# Changing a minibinder against serine acetyltransferase

The target is serine acetyltransferase from Enterococcus columbae.

Target sequence: MTLIQKVQLLLYKGLNNYYNRILHGIEIPLCTEIGVGLRLVHMNGIVINKDALIGENFTIFQQVTIGAVQGKAGAPIIGDNVYIGAGAKILGNIKVGNNVKIGANTVVTKDVLDGVTVVGINQIL

Starting minibinder: MSEKEGMRVFLMFFMSFVYFYPDADIEATLLKDPKSGKLYVDVIIDEETKERLRNDPELFNFFYEQLGRAFGMSEEEFRELLFR

Predicted complex (target, then binder):
Amino acid sequence: MTLIQKVQLLLYKGLNNYYNRILHGIEIPLCTEIGVGLRLVHMNGIVINKDALIGENFTIFQQVTIGAVQGKAGAPIIGDNVYIGAGAKILGNIKVGNNVKIGANTVVTKDVLDGVTVVGINQIL
Amino acid sequence: MSEKEGMRVFLMFFMSFVYFYPDADIEATLLKDPKSGKLYVDVIIDEETKERLRNDPELFNFFYEQLGRAFGMSEEEFRELLFR
């Protein structure tokens, strides 16, 4: 490790949330309750609200937001064995059940029952 | 190691890896062995990033201290994890 890399390491330790947020758009608070089996694929642009509750065997791709709605209390509660495709937005005080798959770029603002697959619709005009 | 401490260490490793290798194609999973209940990590990294890390023993040692030691791995086991 070069002198420059050593300095960057010290700055990273002191400013890690700032660097990740600014450089990569990553916001995953270490206090967030996430079960074992968490699988992270391309971390760029992943944002998870600190109050979210996430079960076991959760898979999450890049550009996913798990967030609260401004001005409203609560954050998503997500069950076990959930897969969230790249770019999806899971928003508000909602419940996502077990064994749910959420397709890429899908916006979810209402509860999702166990075993459901939610996708965006490719429409040819 | 508790599941909360394992998750914290896992997330800190992944975030630090992305800081040093922002263009890496990396996939990481925190797992639990069903037989022993022991926590372990699986990491998949693109070949270009593996090669860069092979040529940076100080950064490899930083990642070993961050993740490998916390999960009770030898340096050799951690090398196999990252470079397989």
């Amino acid at each position: 490790m070069t002198l420059i890399q050593k300095v960057q390491l010290l700055l990273y330790k002191g400013l890690n949330n700032y660097y990740n947020r600014i450089l990569h758009g990553i916001e995953i608070p270490l206090c967030t309750e996430i079960g074992v089996g968490l699988r992270l694929v391309h971390m760029n642009g992943i944002v998870i609200n600190k109050d979210a509750l996430i079960g076991e065997n959760f898979t999450i791709f890049q550009q996913v937001t798990i967030g609260a709605v401004q001005g409203k209390a609560g954050a998503p509660i997500i069950g076990d064995n959930v897969y969230i495709g790249a770019g999806a937005k899971i928003l508000g005080n909602i419940k996502v059940g077990n064994n749910v798959k959420i397709g890429a770029n899908t916006v979810v603002t209402k509860d999702v029952l166990d075993g459901v697959t939610v996708v965006g619709i490719n429409q040819i005009l | 190691m508790s599941e909360k401490e394992g998750m914290r260490v896992f997330l800190m490793f992944f975030m630090s890896f992305v800081y040093f290798y922002p263009d890496a194609d990396i996939e990481a999973t925190l797992l639990k062995d069903p037989k022993s209940g022991k926590l372990y990590v699986d990491v998949i990294i693109d070949e270009e990033t593996k090669e860069r890390l092979r040529n940076d023993p100080e950064l490899f040692n930083f990642f070993y201290e961050q993740l490998g030691r916390a999960f009770g791995m030898s340096e050799e086991e951690f090398r196999e994890l990252l470079f397989r």

All structures and binding effects described here come from computation, and none is an experimental measurement.

## 1. I26M and L30F

Q: In the binder's first strand, Ile26 makes backbone hydrogen bonds with target His42, and Leu30 with target Gly37 and Leu38. What happens with methionine at 26 and phenylalanine at 30?

A: Computed binding goes up sharply, and this variant becomes the incumbent, the design to beat. The backbone bonds remain, while Met26 reaches target Met43 and Phe30 meets target Val36. Adding nonpolar contact to the strand pairing probably helps, though neither change is tested alone.

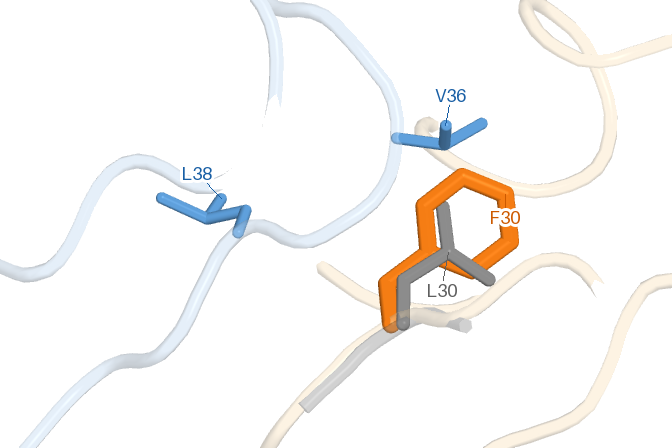
L30F beside target Val36 and Leu38, with the old side chain gray, the new one orange and target residues blue. These views use one predicted model apiece and draw its polar contacts as dashes; the text goes by what most predictions agree on, which may be fewer bonds.

## 2. F10I and E58D

Q: Binder Phe10, in the first helix, rests against target Leu38 and Leu40. Glu58, in the third helix, hydrogen-bonds to the backbone of target Met1 and forms a salt bridge with target Lys6. How do isoleucine and aspartate compare?

A: They are predicted to weaken binding greatly. Ile10 has no lasting target contact, and Asp58 touches Met1 without either polar bond. Both replacements seem to lack the necessary reach.

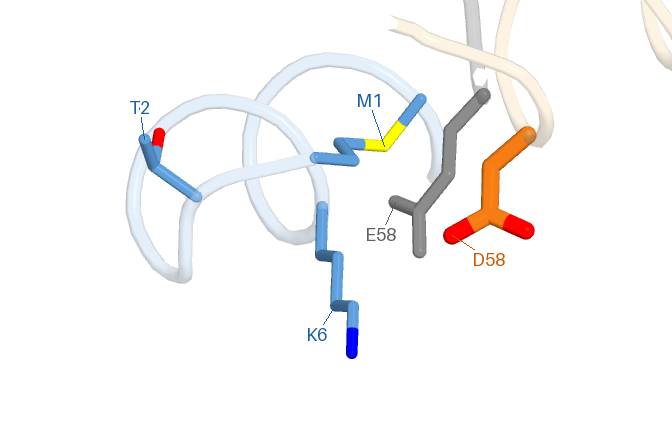
E58D near target Met1, Thr2 and Lys6.

## 3. F10M and F20M

Q: What if methionine replaces two rings in the binder's first helix, Phe10 against target Leu38 and Leu40, and Phe20 against target Leu9?

A: This variant is expected to be a weaker binder. Met10 still meets both leucines, but Met20 loses hold of the target. That loss, or a flexible chain filling Phe10's space less well, could be responsible.

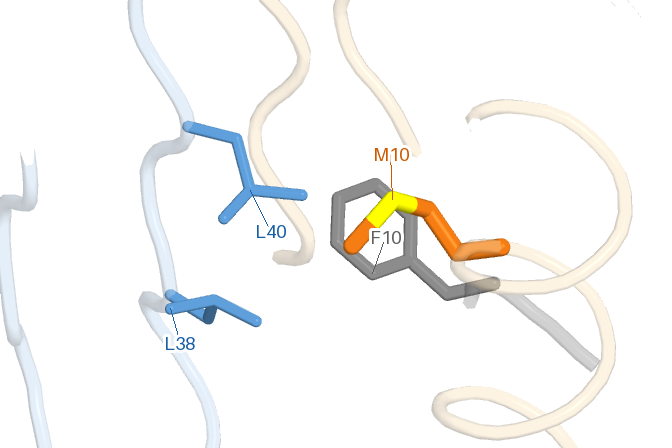
F10M with target Leu38 and Leu40.

## 4. S16E and F62L

Q: Binder Ser16, in the first helix, touches target Tyr12 and shares a hydrogen bond with it involving the backbone. Phe62, in the third helix, contacts target Leu9. What do glutamate and leucine do here?

A: Computed binding is about the same, so the incumbent stays. Glu16 touches Tyr12 without the hydrogen bond, and Leu62 still reaches Leu9. Neither that bond nor the ring appears essential.

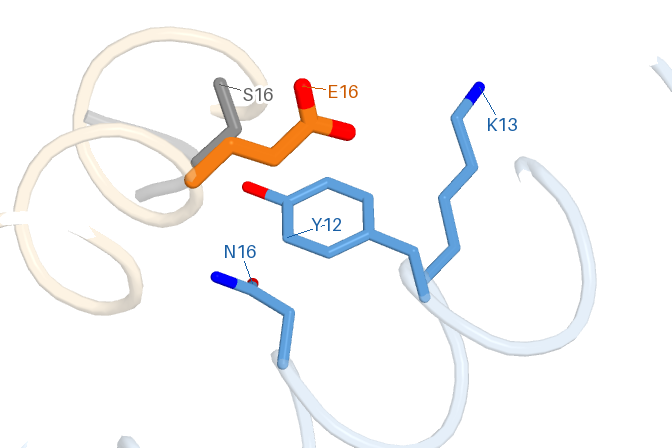
S16E near target Tyr12, Lys13 and Asn16.

## 5. F30W and D56T

Q: Binder Phe30 lies against target Val36, while the loop residue Asp56 hydrogen-bonds to the backbone of target Met1. What follows from tryptophan at 30 and threonine at 56?

A: The pair is predicted to destabilize the complex severely. Trp30 keeps the strand's bonds and adds contact with target Gly35, but Thr56 only grazes target Gln5. Binder Glu58 also loses its salt bridge to target Lys6. The lost polar links may be the cost, though the larger ring cannot be cleared of blame.

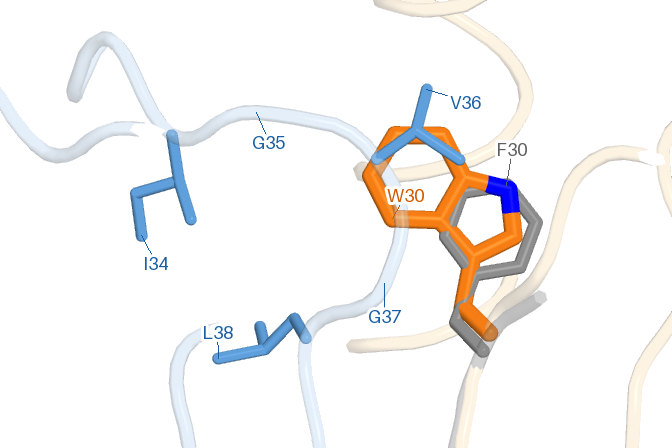
F30W alongside the target stretch from Ile34 to Leu38.

## 6. D25N

Q: Binder Asp25, in the loop before the first strand, hydrogen-bonds to target His42. How does its neutral counterpart, asparagine, fare?

A: Computed binding goes down. Asn25 still touches His42, but the hydrogen bond is gone. Since the two side chains are similar in size, the charged carboxylate is probably the better partner for this histidine.

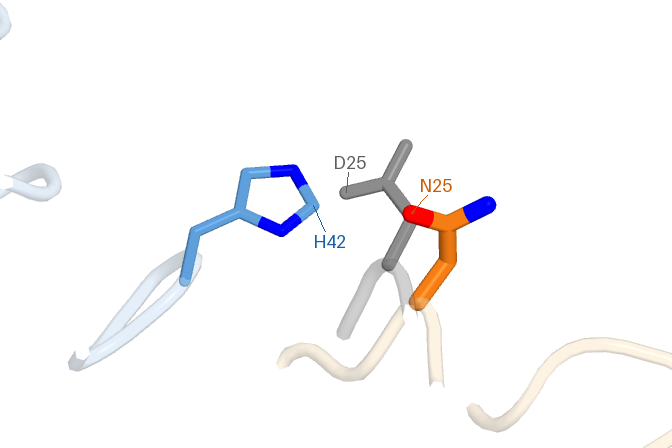
D25N next to target His42.

## 7. Y19K

Q: The binder's Tyr19, in the first helix, contacts target Gln8, Tyr12, Tyr19 and Leu23. What does lysine do in its place?

A: It is predicted to improve binding, and the variant becomes the incumbent. Yet Lys19 makes no persistent target contact, and binder Ser16 lets go of target Tyr12. The contacts do not explain the gain; perhaps the ring was an awkward fit.

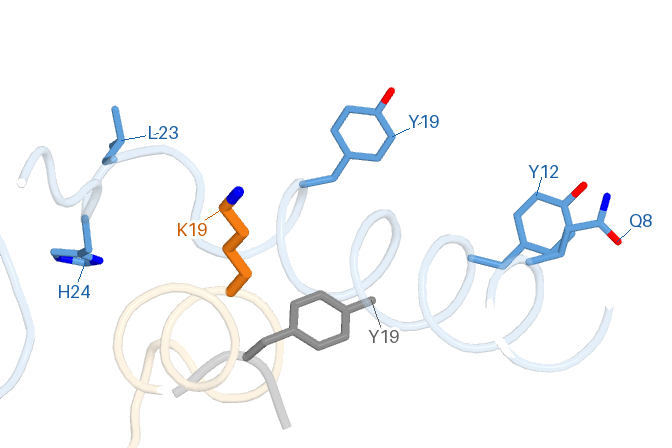
Y19K with target Gln8, Tyr12, Tyr19, Leu23 and His24.

## 8. F14I and V18A

Q: In the binder's first helix, Phe14 touches target Ile26, Leu40 and Met43, and Val18 touches target Ile26 and Met43. What happens when they shrink to isoleucine and alanine?

A: The changes are predicted to strengthen binding, and both enter the incumbent. Ile14 keeps Leu40 and Met43, while Ala18 only brushes Ile26. The binder shifts, bringing its Met15 against target Leu30. Less bulk may let the helix settle more comfortably.

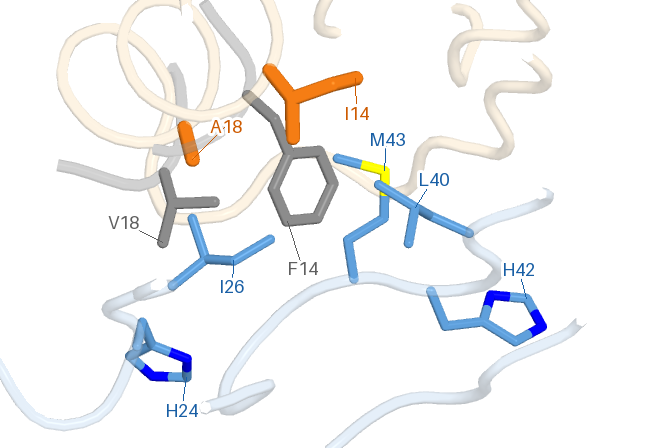
F14I and V18A near target Ile26, Leu40 and Met43.

## 9. E3D and D25P

Q: Binder Glu3, early in the first helix, sits near the like charge of target Glu56, and Asp25 hydrogen-bonds to target His42. What is the effect of aspartate at 3 and proline at 25?

A: Together they are predicted to impair binding. Asp3 now touches target Val36, while Pro25 scarcely meets His42. As with asparagine, losing the histidine bond is a likely cause.

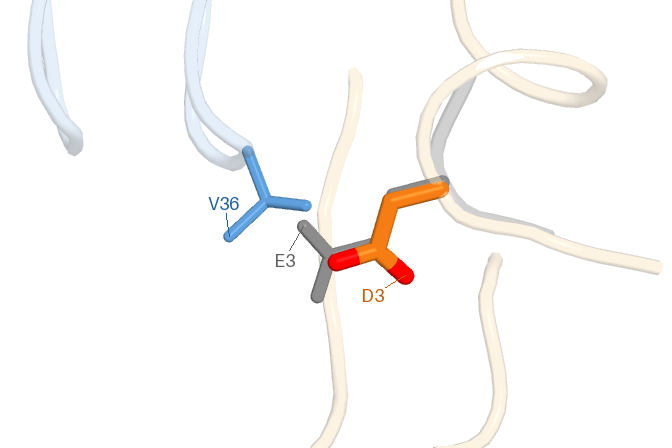
E3D near target Val36, with the old binder laid onto the new pose.

## 10. I14Q and M26I

Q: Binder Ile14 contacts target Leu40 and Met43, and binder Met26 also touches that methionine. What if 14 becomes glutamine and 26 returns to isoleucine?

A: Computed binding falls steeply. The binder shifts, and Ile26 keeps its backbone bond but loses Met43. Gln14 retains both neighbors, placing a polar amide against nonpolar side chains. Either change could undermine this hydrophobic cluster.

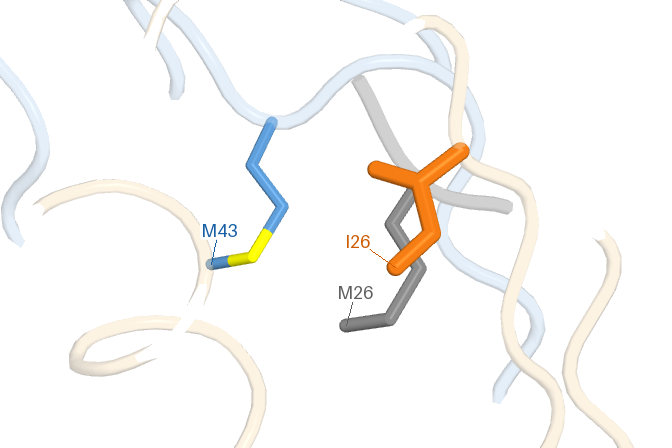
M26I beside target Met43.

## 11. M15Q

Q: Binder Met15, in the first helix, lies against target Ile28 and Leu30. How does glutamine compare?

A: Predicted binding is essentially unchanged, and Met15 stays. Gln15 touches target Ile26 and Ile28 and hydrogen-bonds to the backbone of Ile28. That bond may offset the lost contact with Leu30.

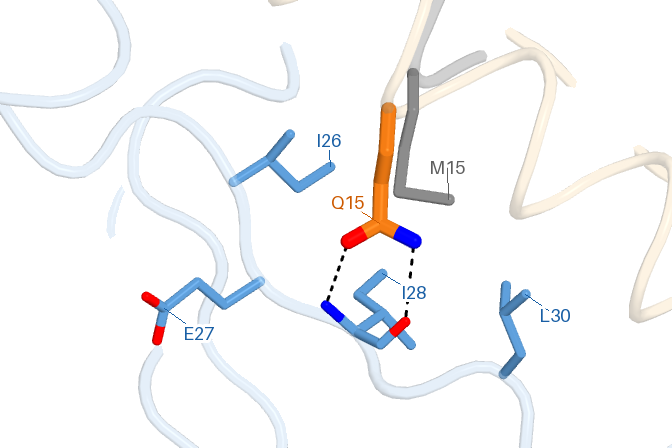
M15Q with target Ile26, Glu27, Ile28 and Leu30.

## 12. S16T

Q: In the incumbent, Ser16 of the first helix has no regular contact with the target. What does threonine's extra methyl group do?

A: It makes no real difference to computed binding and is not kept. Thr16 also stays clear of the target, so the methyl presumably has nothing to engage.

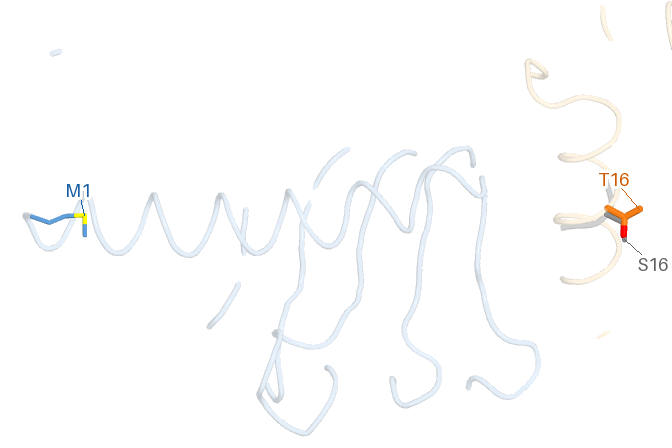
S16T with target Met1.

## 13. L11F and A28R

Q: Binder Leu11, in the first helix, touches target Ile28. Ala28, in the first strand, pairs through its backbone with target Leu40. What happens with phenylalanine at 11 and arginine at 28?

A: This variant is expected to be a far weaker binder. The model cannot place it reliably on the target, so its contacts are unknown. Crowding by either larger side chain is plausible.

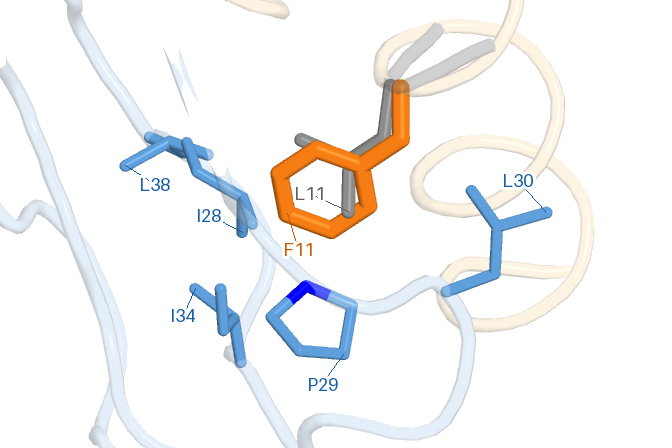
L11F near target Ile28, Leu30, Ile34 and Leu38, with the variant laid onto the earlier design's pose.

## 14. E27V and L39E

Q: Binder Glu27, in the first strand, forms a salt bridge with target Arg39 and touches target Val41. Leu39, in the second strand, just skims target Val36. How do valine at 27 and glutamate at 39 fare?

A: They are predicted to impair binding heavily. The binder shifts: Val27 meets target Met43, Glu39 grazes target Cys31, and binder Phe10 loses target Leu38. The missing salt bridge is a likely factor, though the new charge at 39 may also disturb the fit.

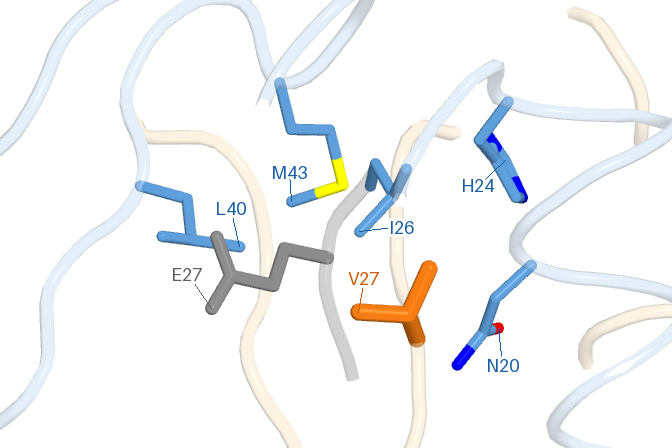
E27V near target His24, Ile26, Leu40 and Met43, with the old binder laid onto the new pose.

## 15. I14V and K19H

Q: Binder Ile14 sits against target Leu40 and Met43, while Lys19 stays off the target. What do valine and histidine bring to these helix positions?

A: The pair is predicted to destabilize the complex. Val14 keeps both contacts, and His19 hydrogen-bonds to target Tyr19 and touches target His24. However, the binder shifts and its Met15 leaves target Leu30. A ring at 19 may again fit awkwardly, or valine may be too small.

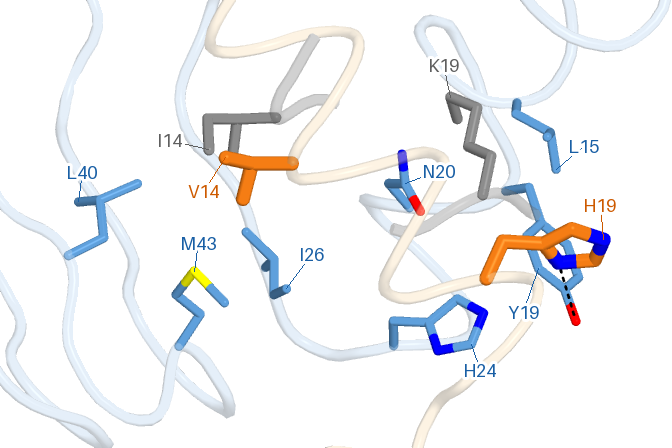
K19H and I14V with target Tyr19, His24, Leu40 and Met43.

## 16. F13W

Q: Binder Phe13, in the first helix, has no consistent target contact. What does the larger tryptophan do?

A: Computed binding holds about level, and the incumbent remains. Trp13 does not engage the target either, which probably explains the indifference.

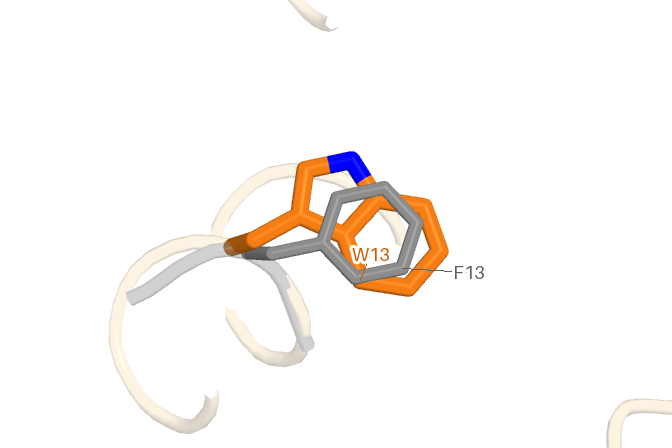
F13W, with no target residue close enough to draw.

## 17. L11W and F20E

Q: In the binder's first helix, Leu11 contacts target Ile28, and Phe20 now only brushes target Tyr12. What happens with tryptophan at 11 and glutamate at 20?

A: Computed binding drops a long way. Trp11 reaches target Ile28, Ile34, Leu38 and Leu40, but Glu20 stays off the target and binder Arg8 loses target Leu30. The large ring may be wedged in too tightly, although glutamate could share the blame.

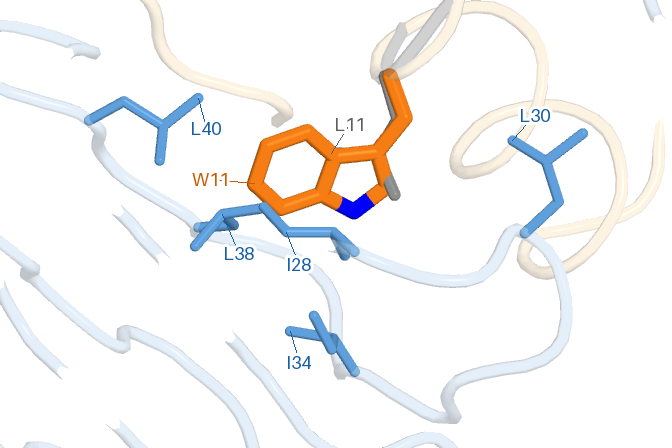
L11W among target Ile28, Leu30, Ile34, Leu38 and Leu40, with the old binder laid onto the new pose.

## 18. E3L and L11M

Q: Binder Glu3 lies near negatively charged target Glu56, and Leu11 touches target Ile28. What follows from leucine at 3 and methionine at 11?

A: The changes are predicted to weaken binding greatly, and neither is kept. Leu3 removes the like-charge pairing and touches target Val36, while Met11 still meets Ile28. These contacts leave the loss unexplained.

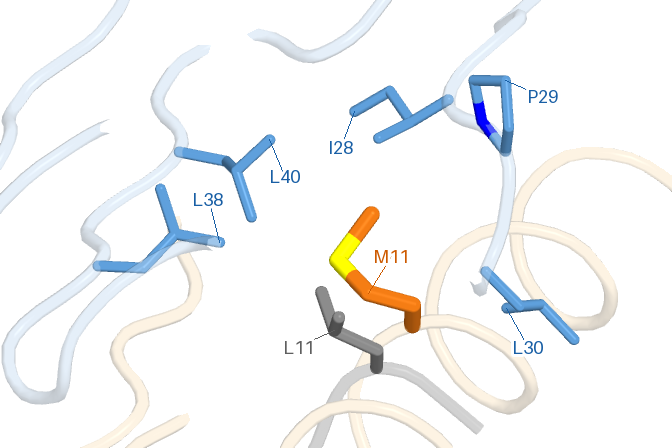
L11M near target Ile28, Leu30, Leu38 and Leu40.

## The resulting design

The best design is variant 8, carrying F14I, V18A, Y19K, I26M and L30F. It is expected to be a much stronger binder than the start, and its interface is modelled with confidence.

Final sequence: MSEKEGMRVFLMFIMSFAKFYPDADMEATFLKDPKSGKLYVDVIIDEETKERLRNDPELFNFFYEQLGRAFGMSEEEFRELLFR

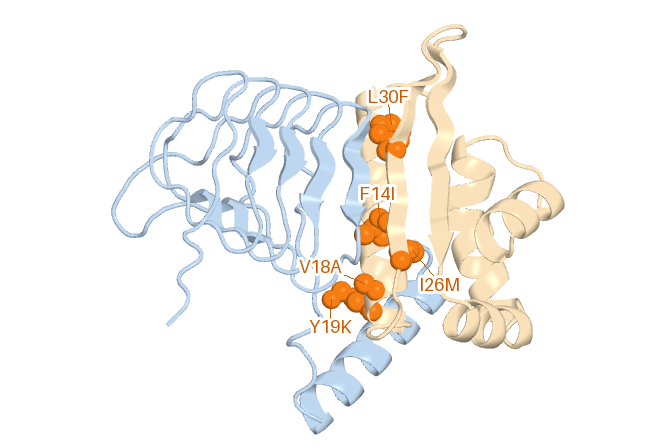
The final complex, with the target pale blue, the binder pale orange and side chains that differ from the start as orange spheres.

## What this target wants

The predictions favor a binder strand that pairs through its backbone at 26, 28 and 30 with the target stretch from Gly37 to His42. Met26 and Phe30 add nonpolar cover for target Met43 and Val36. Two acidic binder residues have specific partners: Asp25 with target His42, and Glu27 with target Arg39.

Alongside, the models favor a mostly hydrophobic helix face, with binder Met7, Phe10, Leu11, Met12, Ile14 and Met15 covering target Ile28, Leu30, Ile34, Leu38, Leu40 and Met43. Ile14 with a small Ala18 is preferred to the bulkier originals, and lysine is preferred to tyrosine at 19. Binder positions 13 and 16 tolerate the changes tried, and 15 accepts glutamine.

The predictions argue against removing the acids at binder positions 25 and 27, disturbing Asp56 or Glu58, replacing Phe10 or Leu11, or making 14 polar. Except at 25, these cautions rest on paired changes, so individual blame is uncertain. Extra contacts alone do not ensure stronger predicted binding.